The target is the C-type lectin domain family 17, member A-like protein from *Argopecten irradians*.

Target sequence: MATGGLSVKRDICKMHNCSDAEVCVDMKNGDHVCYGLDIPDVCPSDKWVPFNRKCYYFDSTRSLDENAVLCEGMDSKLIRVDNEEVNSFLKSEVLRRGFWAVWIGANDKDVEGEWKWGPGDPLSFIQWKDGEPSNAEDQDCVVINKTGYWLDFRCTITNANSACERPYNISTL

Starting design, a nanobody: QVQLQESGGGLVQAGGSLRLSCAASGSIDSFYLMGWYRQAPGKQREFVAISFDDDTYYAGSVKGRFTISRDNAKNTVYLQMNSLEPEDTAVYYCNVGTKRDEYWGQGTQVTVSA

Predicted complex (target, then binder):
């Protein structure tokens, strides 16, 4: 079924696995459909890496705020890491691309020591390196490095690579 | 206040070697990270190598040919560049810092002729 009116907040696809080459789409009638992946059809271009129903984009080094602006310009967001699978995927991309680290969206900008993806959105998964977060004032942003562990940095540091995520574009299915 | 002094760039024939140095001076105890980036004309700045914590990291294009090392007593980072290729031609920038403060060198030209 290739209609653009499919529901977004259904859990049917979470309970049913399509093959690695497919994307699961919830139907309004309470059913689901697996579509074959065509990378240009579910992500904006072949520069995006599809994984676990999201498209990931990686780019040059820049500050966290510049990374956020980049993502907004592409109708996307800073990366959110909710589970080990996404964390391991990011570790693999950091290694494959030869980066030392990429930014992720976890931060404690609102209240020092209270790490969140955003207002009212606390972390449910963490992967801090031993001794992290340092919780030093002004180290409010987070990178993930090639070991898959997280470190807190000042958001203005510019030597980490940028990354964005967005959901699959189901309107082209 | 931190000052960076880069050296070791220049012109070299393909297959040759160069060693870049970046010495940091000023009011700083030690760096958490020290590394090298490069930028070719018309391209974005790209990562080359970094010494971070107990690890070293290399861009895929230089792995096996370049070696980063550091001397913490001198606050100096080095980049040994072997088997140089014309594609390695770029301005090389030293990047040093802590998790809170970073410093960039002025850049040193490396030109690899065929």
């Amino acid at each position: 079924m290739a209609t653009g009116g499919l529901s977004v907040k259904r859990d049917i696809c979470k309970m049913h696995n399509c093959s690695d080459a497919e994307v699961c789409v919830d139907m309004k009638n309470g059913d689901h459909v697996c579509y074959g992946l065509d990378i240009p059809d579910v992500c904006p271009s072949d520069k995006w890496v599809p994984f676990n129903r999201k498209c990931y984009y990686f780019d040059s080094t820049r500050s966290l705020d510049e990374n956020a602006v980049l993502c907004e310009g592409m109708d996307s967001k800073l990366i959110r890491v909710d589970n080990e699978e996404v964390n391991s995927f990011l570790k693999s991309e950091v290694l494959r691309r030869g980066f030392w680290a990429v930014w992720i969206g976890a931060n404690d900008k609102d209240v020092e020591g209270e790490w969140k993806w955003g207002p009212g959105d606390p972390l449910s998964f963490i992967q801090w390196k031993d001794g992290e977060p340092s919780n030093a004032e002004d180290q409010d942003c987070v990178v993930i490095n090639k070991t898959g562990y997280w470190l807190d940095f000042r958001c203005t540091i510019t030597n980490a690579n940028s990354a964005c995520e967005r959901p699959y574009n189901i309107s082209t299915l | 206040q931190v000052q960076l002094q880069e050296s070791g760039g220049g012109l070299v024939q393909a297959g040759g070697s160069l060693r870049l140095s970046c010495a940091a001076s000023g009011s700083i105890d030690s760096f958490y990270l020290m590394g090298w980036y490069r930028q070719a004309p018309g391209k974005q700045r790209e990562f080359v190598a970094i010494s971070f914590d107990d690890d070293t990291y290399y861009a895929g294009s230089v792995k096996g040919r370049f070696t980063i090392s550091r001397d913490n007593a001198k606050n100096t980072v080095y980049l040994q560049m072997n088997s140089l290729e014309p594609e390695d031609t770029a301005v090389y920038y030293c990047n040093v810092g802590t998790k809170r403060d970073e410093y960039w060198g002025q850049g040193t030209q490396v030109t690899v002729s065929a």

Every structure here is a computed model, and every gain or loss in binding is a computational prediction, not a measurement.

## Trial 1: Y57I

Relative to the running best, which at this point is the starting design, would Y57I be expected to raise or lower binding to the target?

Neither; it would likely leave binding about unchanged. Tyr57 sits in the binder's CDR2, where its ring lies against the target's Trp100 and Lys146 and it hydrogen-bonds to the target's Asn145. Ile57 gives up that hydrogen bond but still covers Trp100 and Lys146. Nearby, Thr56 loses a backbone hydrogen bond to Lys146. The likely reason for the small effect is that isoleucine is still a sizeable nonpolar side chain, which suits Trp100. The substitution is not carried forward.

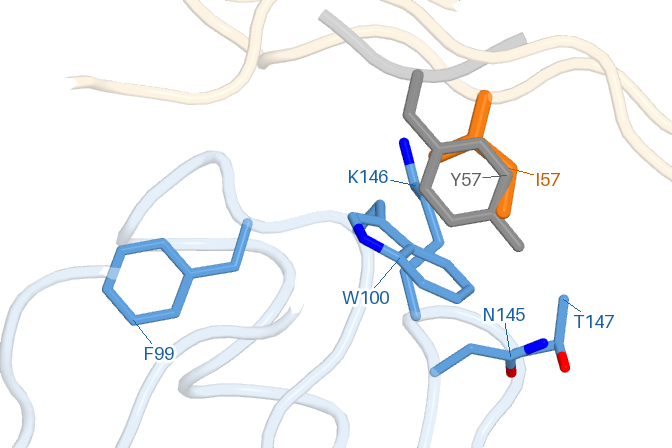
Close-up of Y57I, with the old side chain in gray, the new one in orange and target residues, including Trp100, Asn145 and Lys146, in blue. Here and below, any dashes link polar atoms that lie close in one sampled model; only those that persist from model to model count as bonds in the text.

## Trial 2: I50Y

Is predicted binding to the target worse or better with I50Y?

Neither; it is about unchanged. Ile50, also in CDR2, rests against the target's Trp100. Tyr50 does the same and adds a hydrogen bond to the target's Asn159. In exchange, the binder's Tyr37 loses its packing against Asn159, and Tyr57 loses its own against Trp100. The new contact and the lost ones probably offset each other. The running best stays as it was.

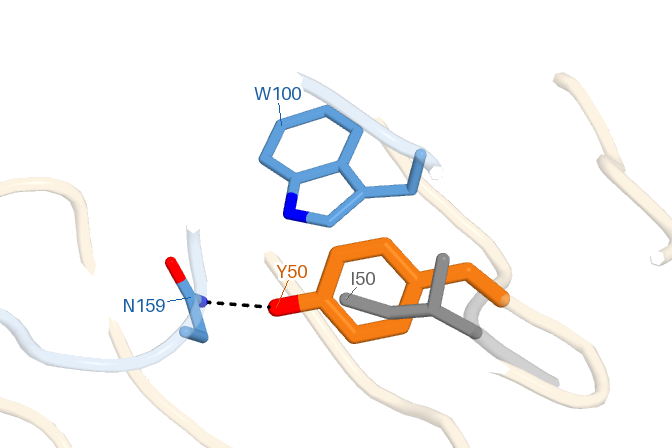
Close-up of I50Y, with the target's Trp100 and Asn159.

## Trial 3: A59L

Would the A59L variant be expected to bind the target less well than the running best?

No, about as well. Ala59 lies at the far end of CDR2, where it only just reaches the target's Gly98. Leu59 gets no further, although the binder's Leu33 picks up a contact with Trp100. Extra nonpolar bulk probably counts for little here because the glycine opposite has no side chain to pack against. This substitution is also left behind.

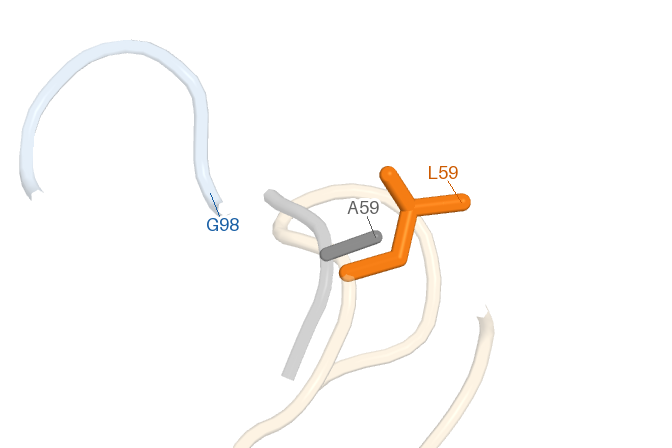
Close-up of A59L, with the target's Gly98.

## Trial 4: D101G

Relative to the running best, would D101G be expected to raise or lower binding to the target?

Raise it, most likely. That may surprise, because Asp101, in CDR3, forms a salt bridge with the target's Arg154, and Gly101 has no side chain to replace it, leaving only slight contact with Arg154 and Ile157. Elsewhere, Leu33 gains packing against Trp100 and Tyr57 against Phe99, while Tyr37 trades a hydrogen bond to the backbone of Asn159 for one to Thr61. Gln44 and Phe47 each lose a contact. The contacts do not settle why the balance is favorable; the salt bridge may simply be worth little. D101G is carried forward, so the running best now has Gly101.

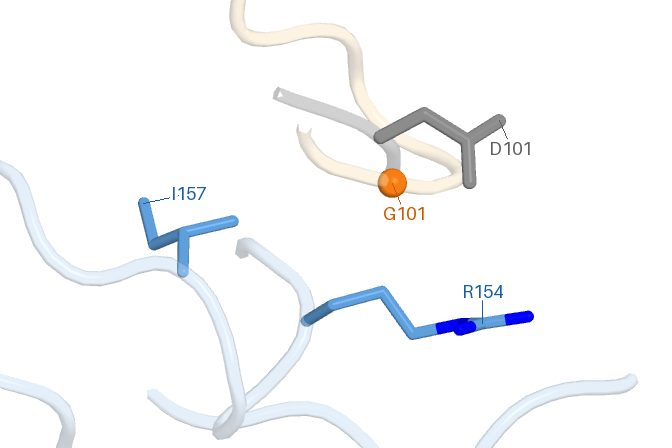
Close-up of D101G, with the target's Arg154 and Ile157.

## Trial 5: L33V

Is predicted binding to the target worse or better with L33V?

Much worse. Leu33, in CDR1, sits against two aromatic residues of the target, Trp100 and Phe153. Val33 keeps Trp100 but loses Phe153. A new contact between the binder's Lys99 and the target's Gln139 does not make up for it. Valine is nonpolar too, but smaller, so it probably covers less of this aromatic surface. Leu33 stays.

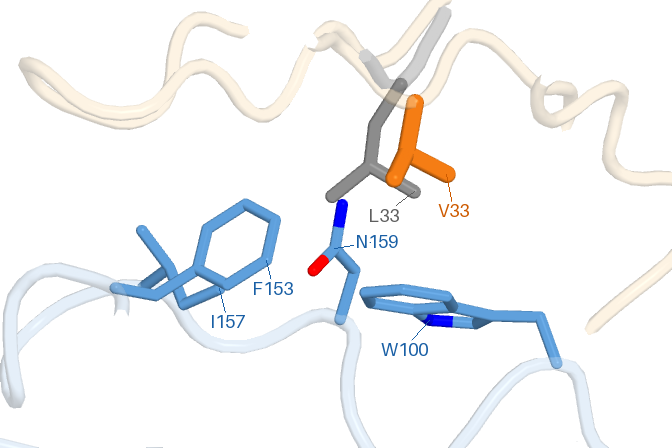
Close-up of L33V, with target residues including Trp100 and Phe153.

## Trial 6: N95S

Would the N95S variant be expected to bind the target less well than the running best?

Yes, far less well. Asn95 is at the start of CDR3, and its side chain hydrogen-bonds to the target's Asn159. With Ser95, the modelling cannot place the binder on the target with any confidence, so there are no new contacts to compare. Serine is also polar, but shorter, and may not span the distance to Asn159. Asn95 stays.

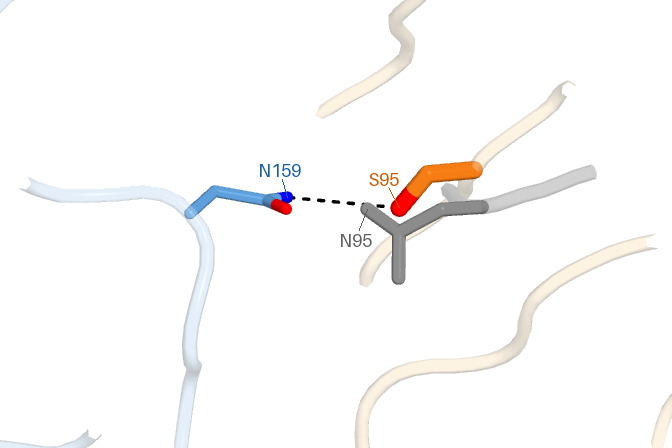
Close-up of N95S, with the target's Asn159.

## Trial 7: T98F

Relative to the running best, would T98F be expected to raise or lower binding to the target?

Lower it, most likely. Thr98, in CDR3, comes only marginally close to the target's Phe153. Phe98 is much larger yet makes only marginal contact with Phe153 and Ile157. Lys99 gains packing against Gln139 and a backbone hydrogen bond with the backbone of Arg154, but Tyr37 loses both its hydrogen bond to Thr61 and its packing against Asn159. A plausible reason is that a big aromatic ring gains little where it finds so little to cover. Thr98 stays.

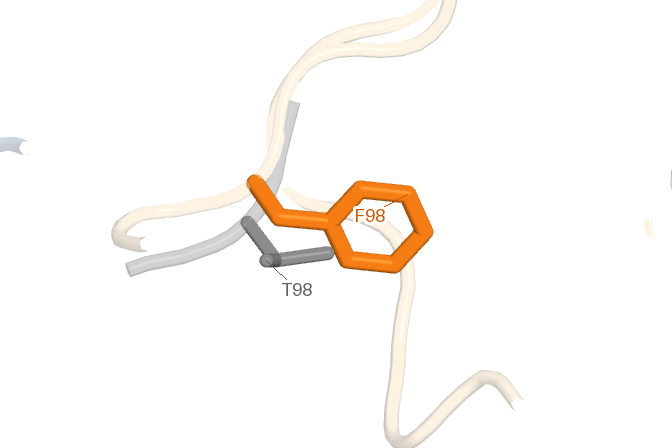
Close-up of T98F, where no target residue is close enough to be drawn.

## Trial 8: D55T

Is predicted binding to the target worse or better with D55T?

Much worse. Asp55, in CDR2, forms a salt bridge with the target's Lys146. Thr55 still leans against that lysine but carries no charge, so the salt bridge is gone. Tyr37 also loses its hydrogen bond to Thr61. Losing a negative charge beside a positive one may be part of the cost, though the contacts do not show that it explains a drop this large. Asp55 stays.

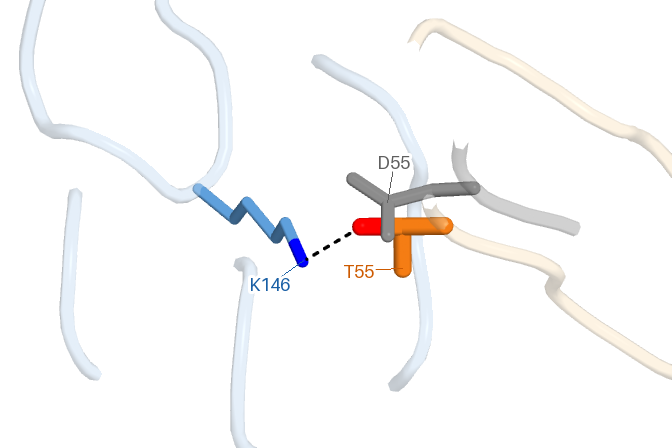
Close-up of D55T, with the target's Lys146.

## Trial 9: R100K

Would the R100K variant be expected to bind the target less well than the running best?

No, about as well. In the running best, the listed contact of Arg100, in CDR3, comes from its backbone, which hydrogen-bonds to the target's Arg154. Lys100 keeps that bond. The two side chains are both long and positively charged, and neither makes a steady contact of its own, which probably explains why the swap matters so little. The running best is unchanged.

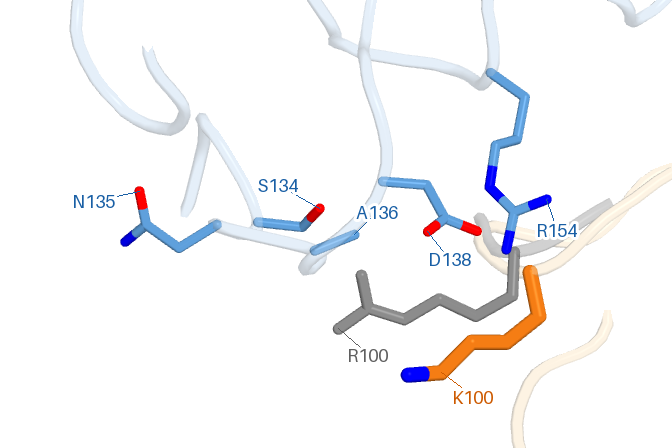
Close-up of R100K, with target residues including Asp138 and Arg154.

## Trial 10: K99H

Relative to the running best, would K99H be expected to raise or lower binding to the target?

Lower it by a wide margin, most likely. Lys99, in CDR3, forms salt bridges with the target's Glu132 and Asp152, and its side chain also hydrogen-bonds to the backbone of Asp152. His99 has none of these; it keeps only a backbone hydrogen bond to Arg154. The whole binder shifts on the target, and Phe52 loses Trp100 while Asp55 loses its salt bridge with Lys146. Histidine is shorter and mostly uncharged at neutral pH, so it is probably a poor partner for two acids. Lys99 stays.

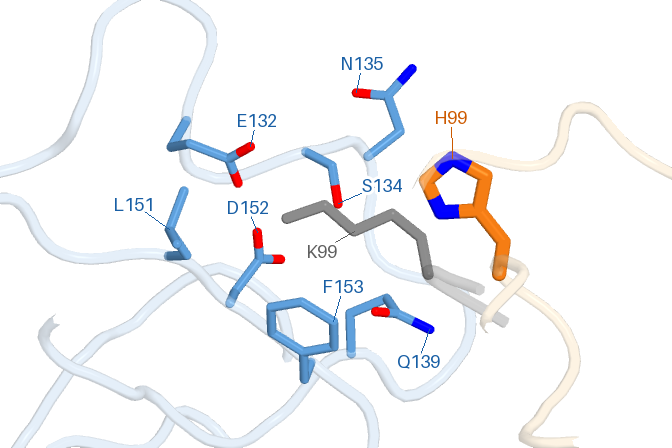
Close-up of K99H, with target residues including Glu132 and Asp152.

## Trial 11: R100P

Is predicted binding to the target worse or better with R100P?

Much worse. Pro100 loses the backbone hydrogen bond to the target's Arg154 and is left with only slight contact there. The binder also shifts: Phe52 swaps Trp100 for Leu151, and Asp55 loses its salt bridge with Lys146. Proline's ring restricts the backbone, which probably does not suit a position whose contact comes from the backbone itself. Arg100 stays.

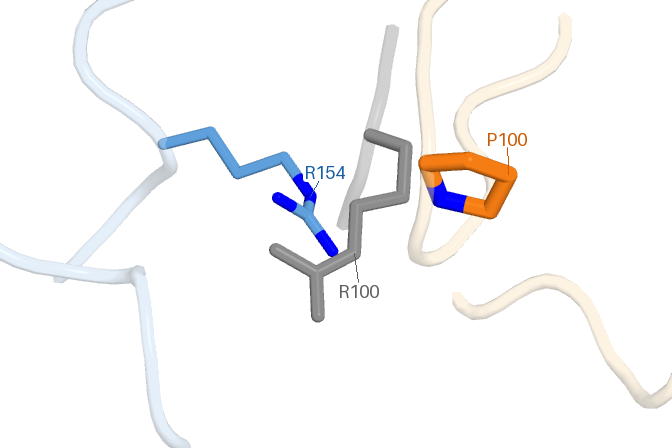
Close-up of R100P, with the old binder laid onto the new pose and the target's Arg154.

## Trial 12: Y57D

Would the Y57D variant be expected to bind the target less well than the running best?

Yes, less well. In the running best, Tyr57 lies against the target's Phe99 and Trp100. Asp57 leaves both and turns to Lys146, forming a salt bridge. As the binder shifts, however, Asp55 loses its own salt bridge with Lys146, and Leu33 loses Trp100. A small, charged side chain is probably a poor substitute for a ring against aromatic neighbors. Tyr57 stays.

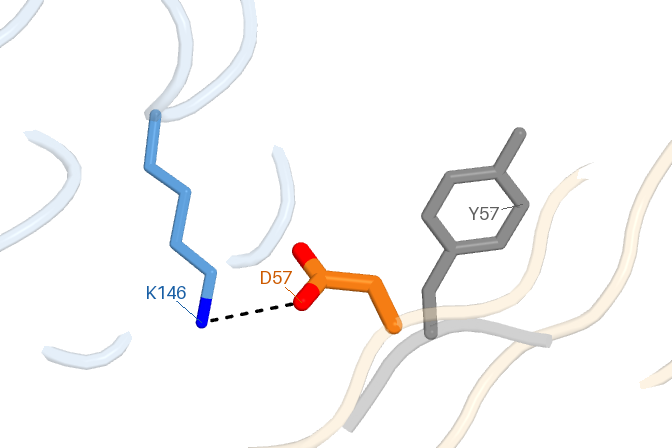
Close-up of Y57D, with the old binder laid onto the new pose and the target's Lys146.

## Trial 13: K99R

Relative to the running best, would K99R be expected to raise or lower binding to the target?

Lower it by a wide margin, most likely. Arg99 keeps the salt bridge with the target's Asp152 and the hydrogen bond to that residue's backbone, and adds a hydrogen bond to Ser134. It loses the salt bridge with Glu132, and Tyr37 loses Thr61. Positive charge alone evidently does not satisfy this position in the model; arginine's bulkier end may fit less well, but the contacts do not fully explain so large a drop. Lys99 stays.

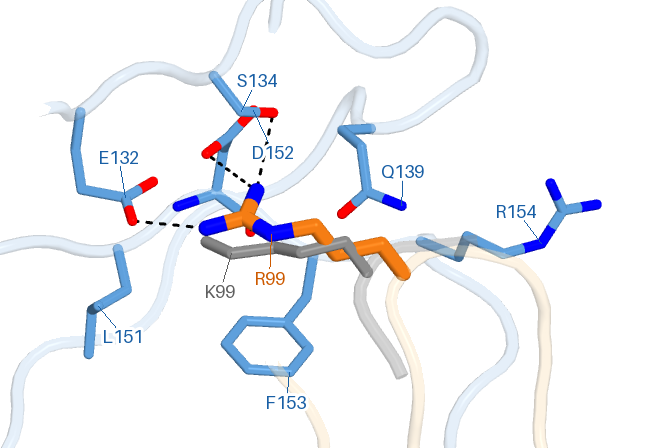
Close-up of K99R, with target residues including Glu132, Ser134 and Asp152.

## Trial 14: G97L

Is predicted binding to the target worse or better with G97L?

Better. Gly97, in CDR3, makes no steady contact with the target. Leu97 lies against Phe153 and Ile157. The binder shifts, and Gln44 gains a hydrogen bond to Asp59 and packing against Ser60, while Tyr37 returns from Thr61 to the backbone of Asn159. There are losses too: Phe52 leaves Trp100, and Asp55 leaves Lys146. The gain probably owes something to a nonpolar side chain meeting nonpolar neighbors. G97L is carried forward, so the running best now has Gly101 and Leu97.

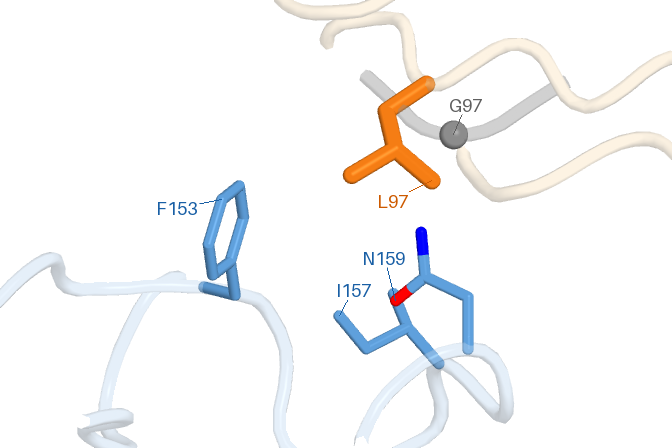
Close-up of G97L, with the target's Phe153, Ile157 and Asn159.

## Trial 15: L33V

Would the L33V variant, now tried with Leu97 in place, be expected to bind the target less well than the running best?

Yes, far less well. Here Leu33 lies against the target's Phe153, and Val33 still does. The losses listed are elsewhere: Phe47 leaves Lys146, and Phe52 leaves Phe153. Valine's smaller size again offers a reasonable explanation, since it probably fills the space beside Phe153 less completely. Leu33 stays.

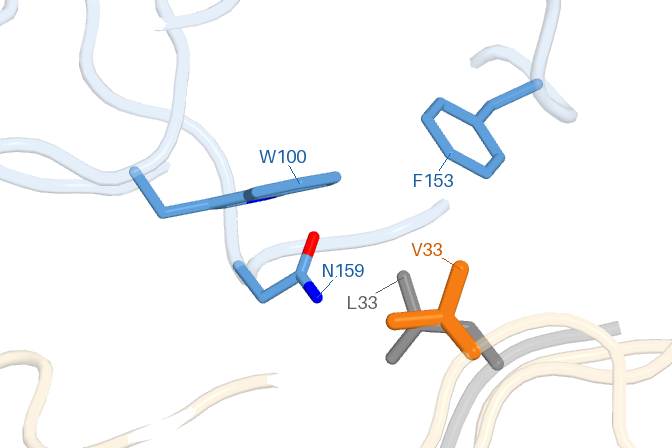
Close-up of L33V in the background containing Leu97, with the target's Trp100, Phe153 and Asn159.

## Trial 16: F52I

Relative to the running best, would F52I be expected to raise or lower binding to the target?

Lower it by a wide margin, most likely. Phe52, in CDR2, lies against the target's Leu151 and Phe153. Ile52 leaves both and rests on Trp100 instead. Around it, Asp53 loses its salt bridge with Lys129 and Tyr57 loses Trp100, while Tyr37 gains a hydrogen bond to Trp100. Isoleucine is nonpolar but smaller and not aromatic, so it probably cannot cover the same surface. Phe52 stays.

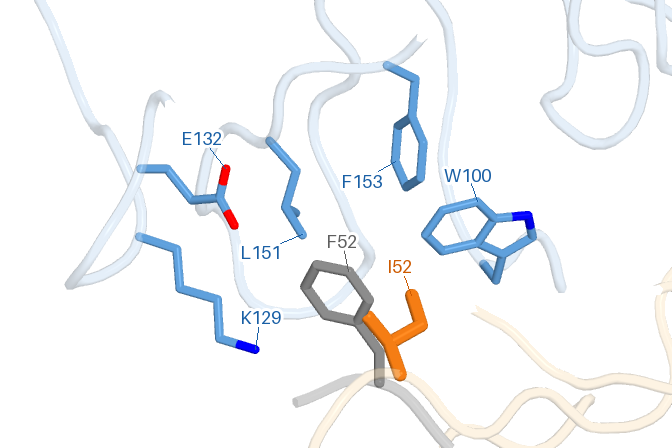
Close-up of F52I, with target residues including Trp100, Leu151 and Phe153.

## Trial 17: D55S

Is predicted binding to the target worse or better with D55S?

Neither; it is about unchanged. In this pose Asp55 forms its salt bridge with the target's Lys129, not Lys146. Ser55 makes no steady contact at all. The loss is probably cushioned because the neighboring Asp53 also pairs with Lys129. The running best stays as it was.

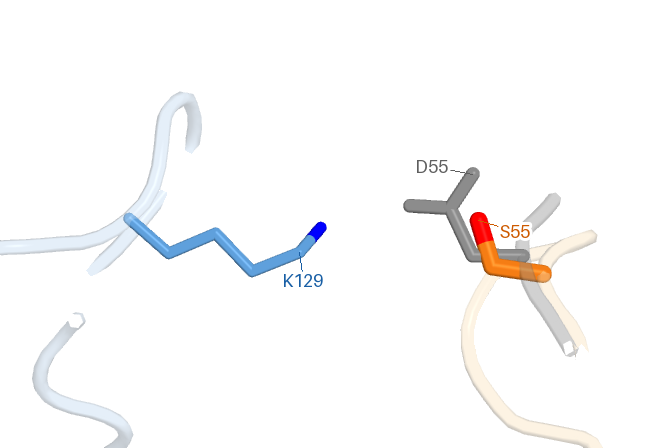
Close-up of D55S, with the target's Lys129.

## Trial 18: T98L

Would the T98L variant be expected to bind the target less well than the running best?

No, about as well. Thr98 comes only marginally close to the target's Arg154, and Leu98 makes no steady contact. With so little touching the target before or after, the side chain probably has little to gain or lose. The substitution is not kept.

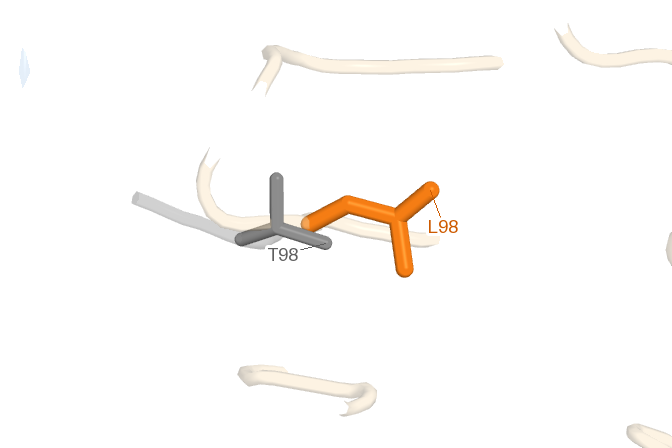
Close-up of T98L, where no target residue is close enough to be drawn.

## What does this target want from a binder?

The overall best is the starting design with D101G + G97L. It is predicted to bind far better than the start, though its modelled interface is only moderately confident.

Final design: QVQLQESGGGLVQAGGSLRLSCAASGSIDSFYLMGWYRQAPGKQREFVAISFDDDTYYAGSVKGRFTISRDNAKNTVYLQMNSLEPEDTAVYYCNVLTKRGEYWGQGTQVTVSA

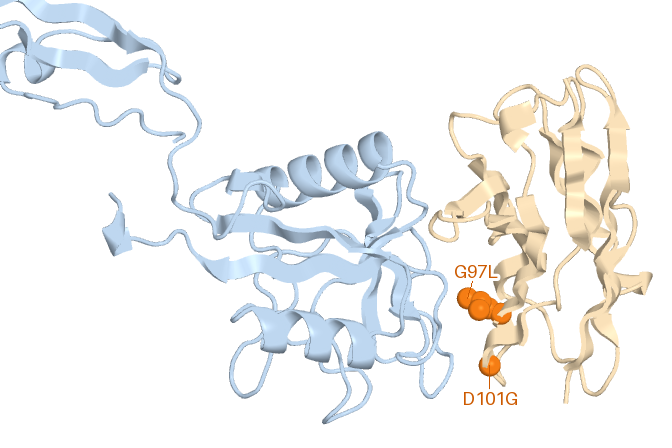
The whole final complex, with the target in pale blue, the binder in pale orange and the side chains that differ from the start as orange spheres.

The predictions favor a nonpolar core against the target's Trp100, Leu151, Phe153 and Ile157. Position 33 wants leucine, since valine falls far short in both backgrounds. Position 52 wants phenylalanine over isoleucine, and position 97 gains from leucine. Position 57 accepts tyrosine or isoleucine but not aspartate, and position 50 accepts isoleucine or tyrosine.

The polar positions are more exacting. Position 95 favors asparagine, facing Asn159. Position 99 favors lysine over arginine or histidine, although both were tried before Leu97 arrived; in the final model only its backbone bonds to the target. Position 100 tolerates arginine or lysine, but not proline.

Charge helps less consistently. Giving up Asp101's salt bridge accompanies a gain, and Asp55 matters in one pose but hardly in the other. Positions 59 and 98 offer little to build on, and a large ring at 98 is best avoided.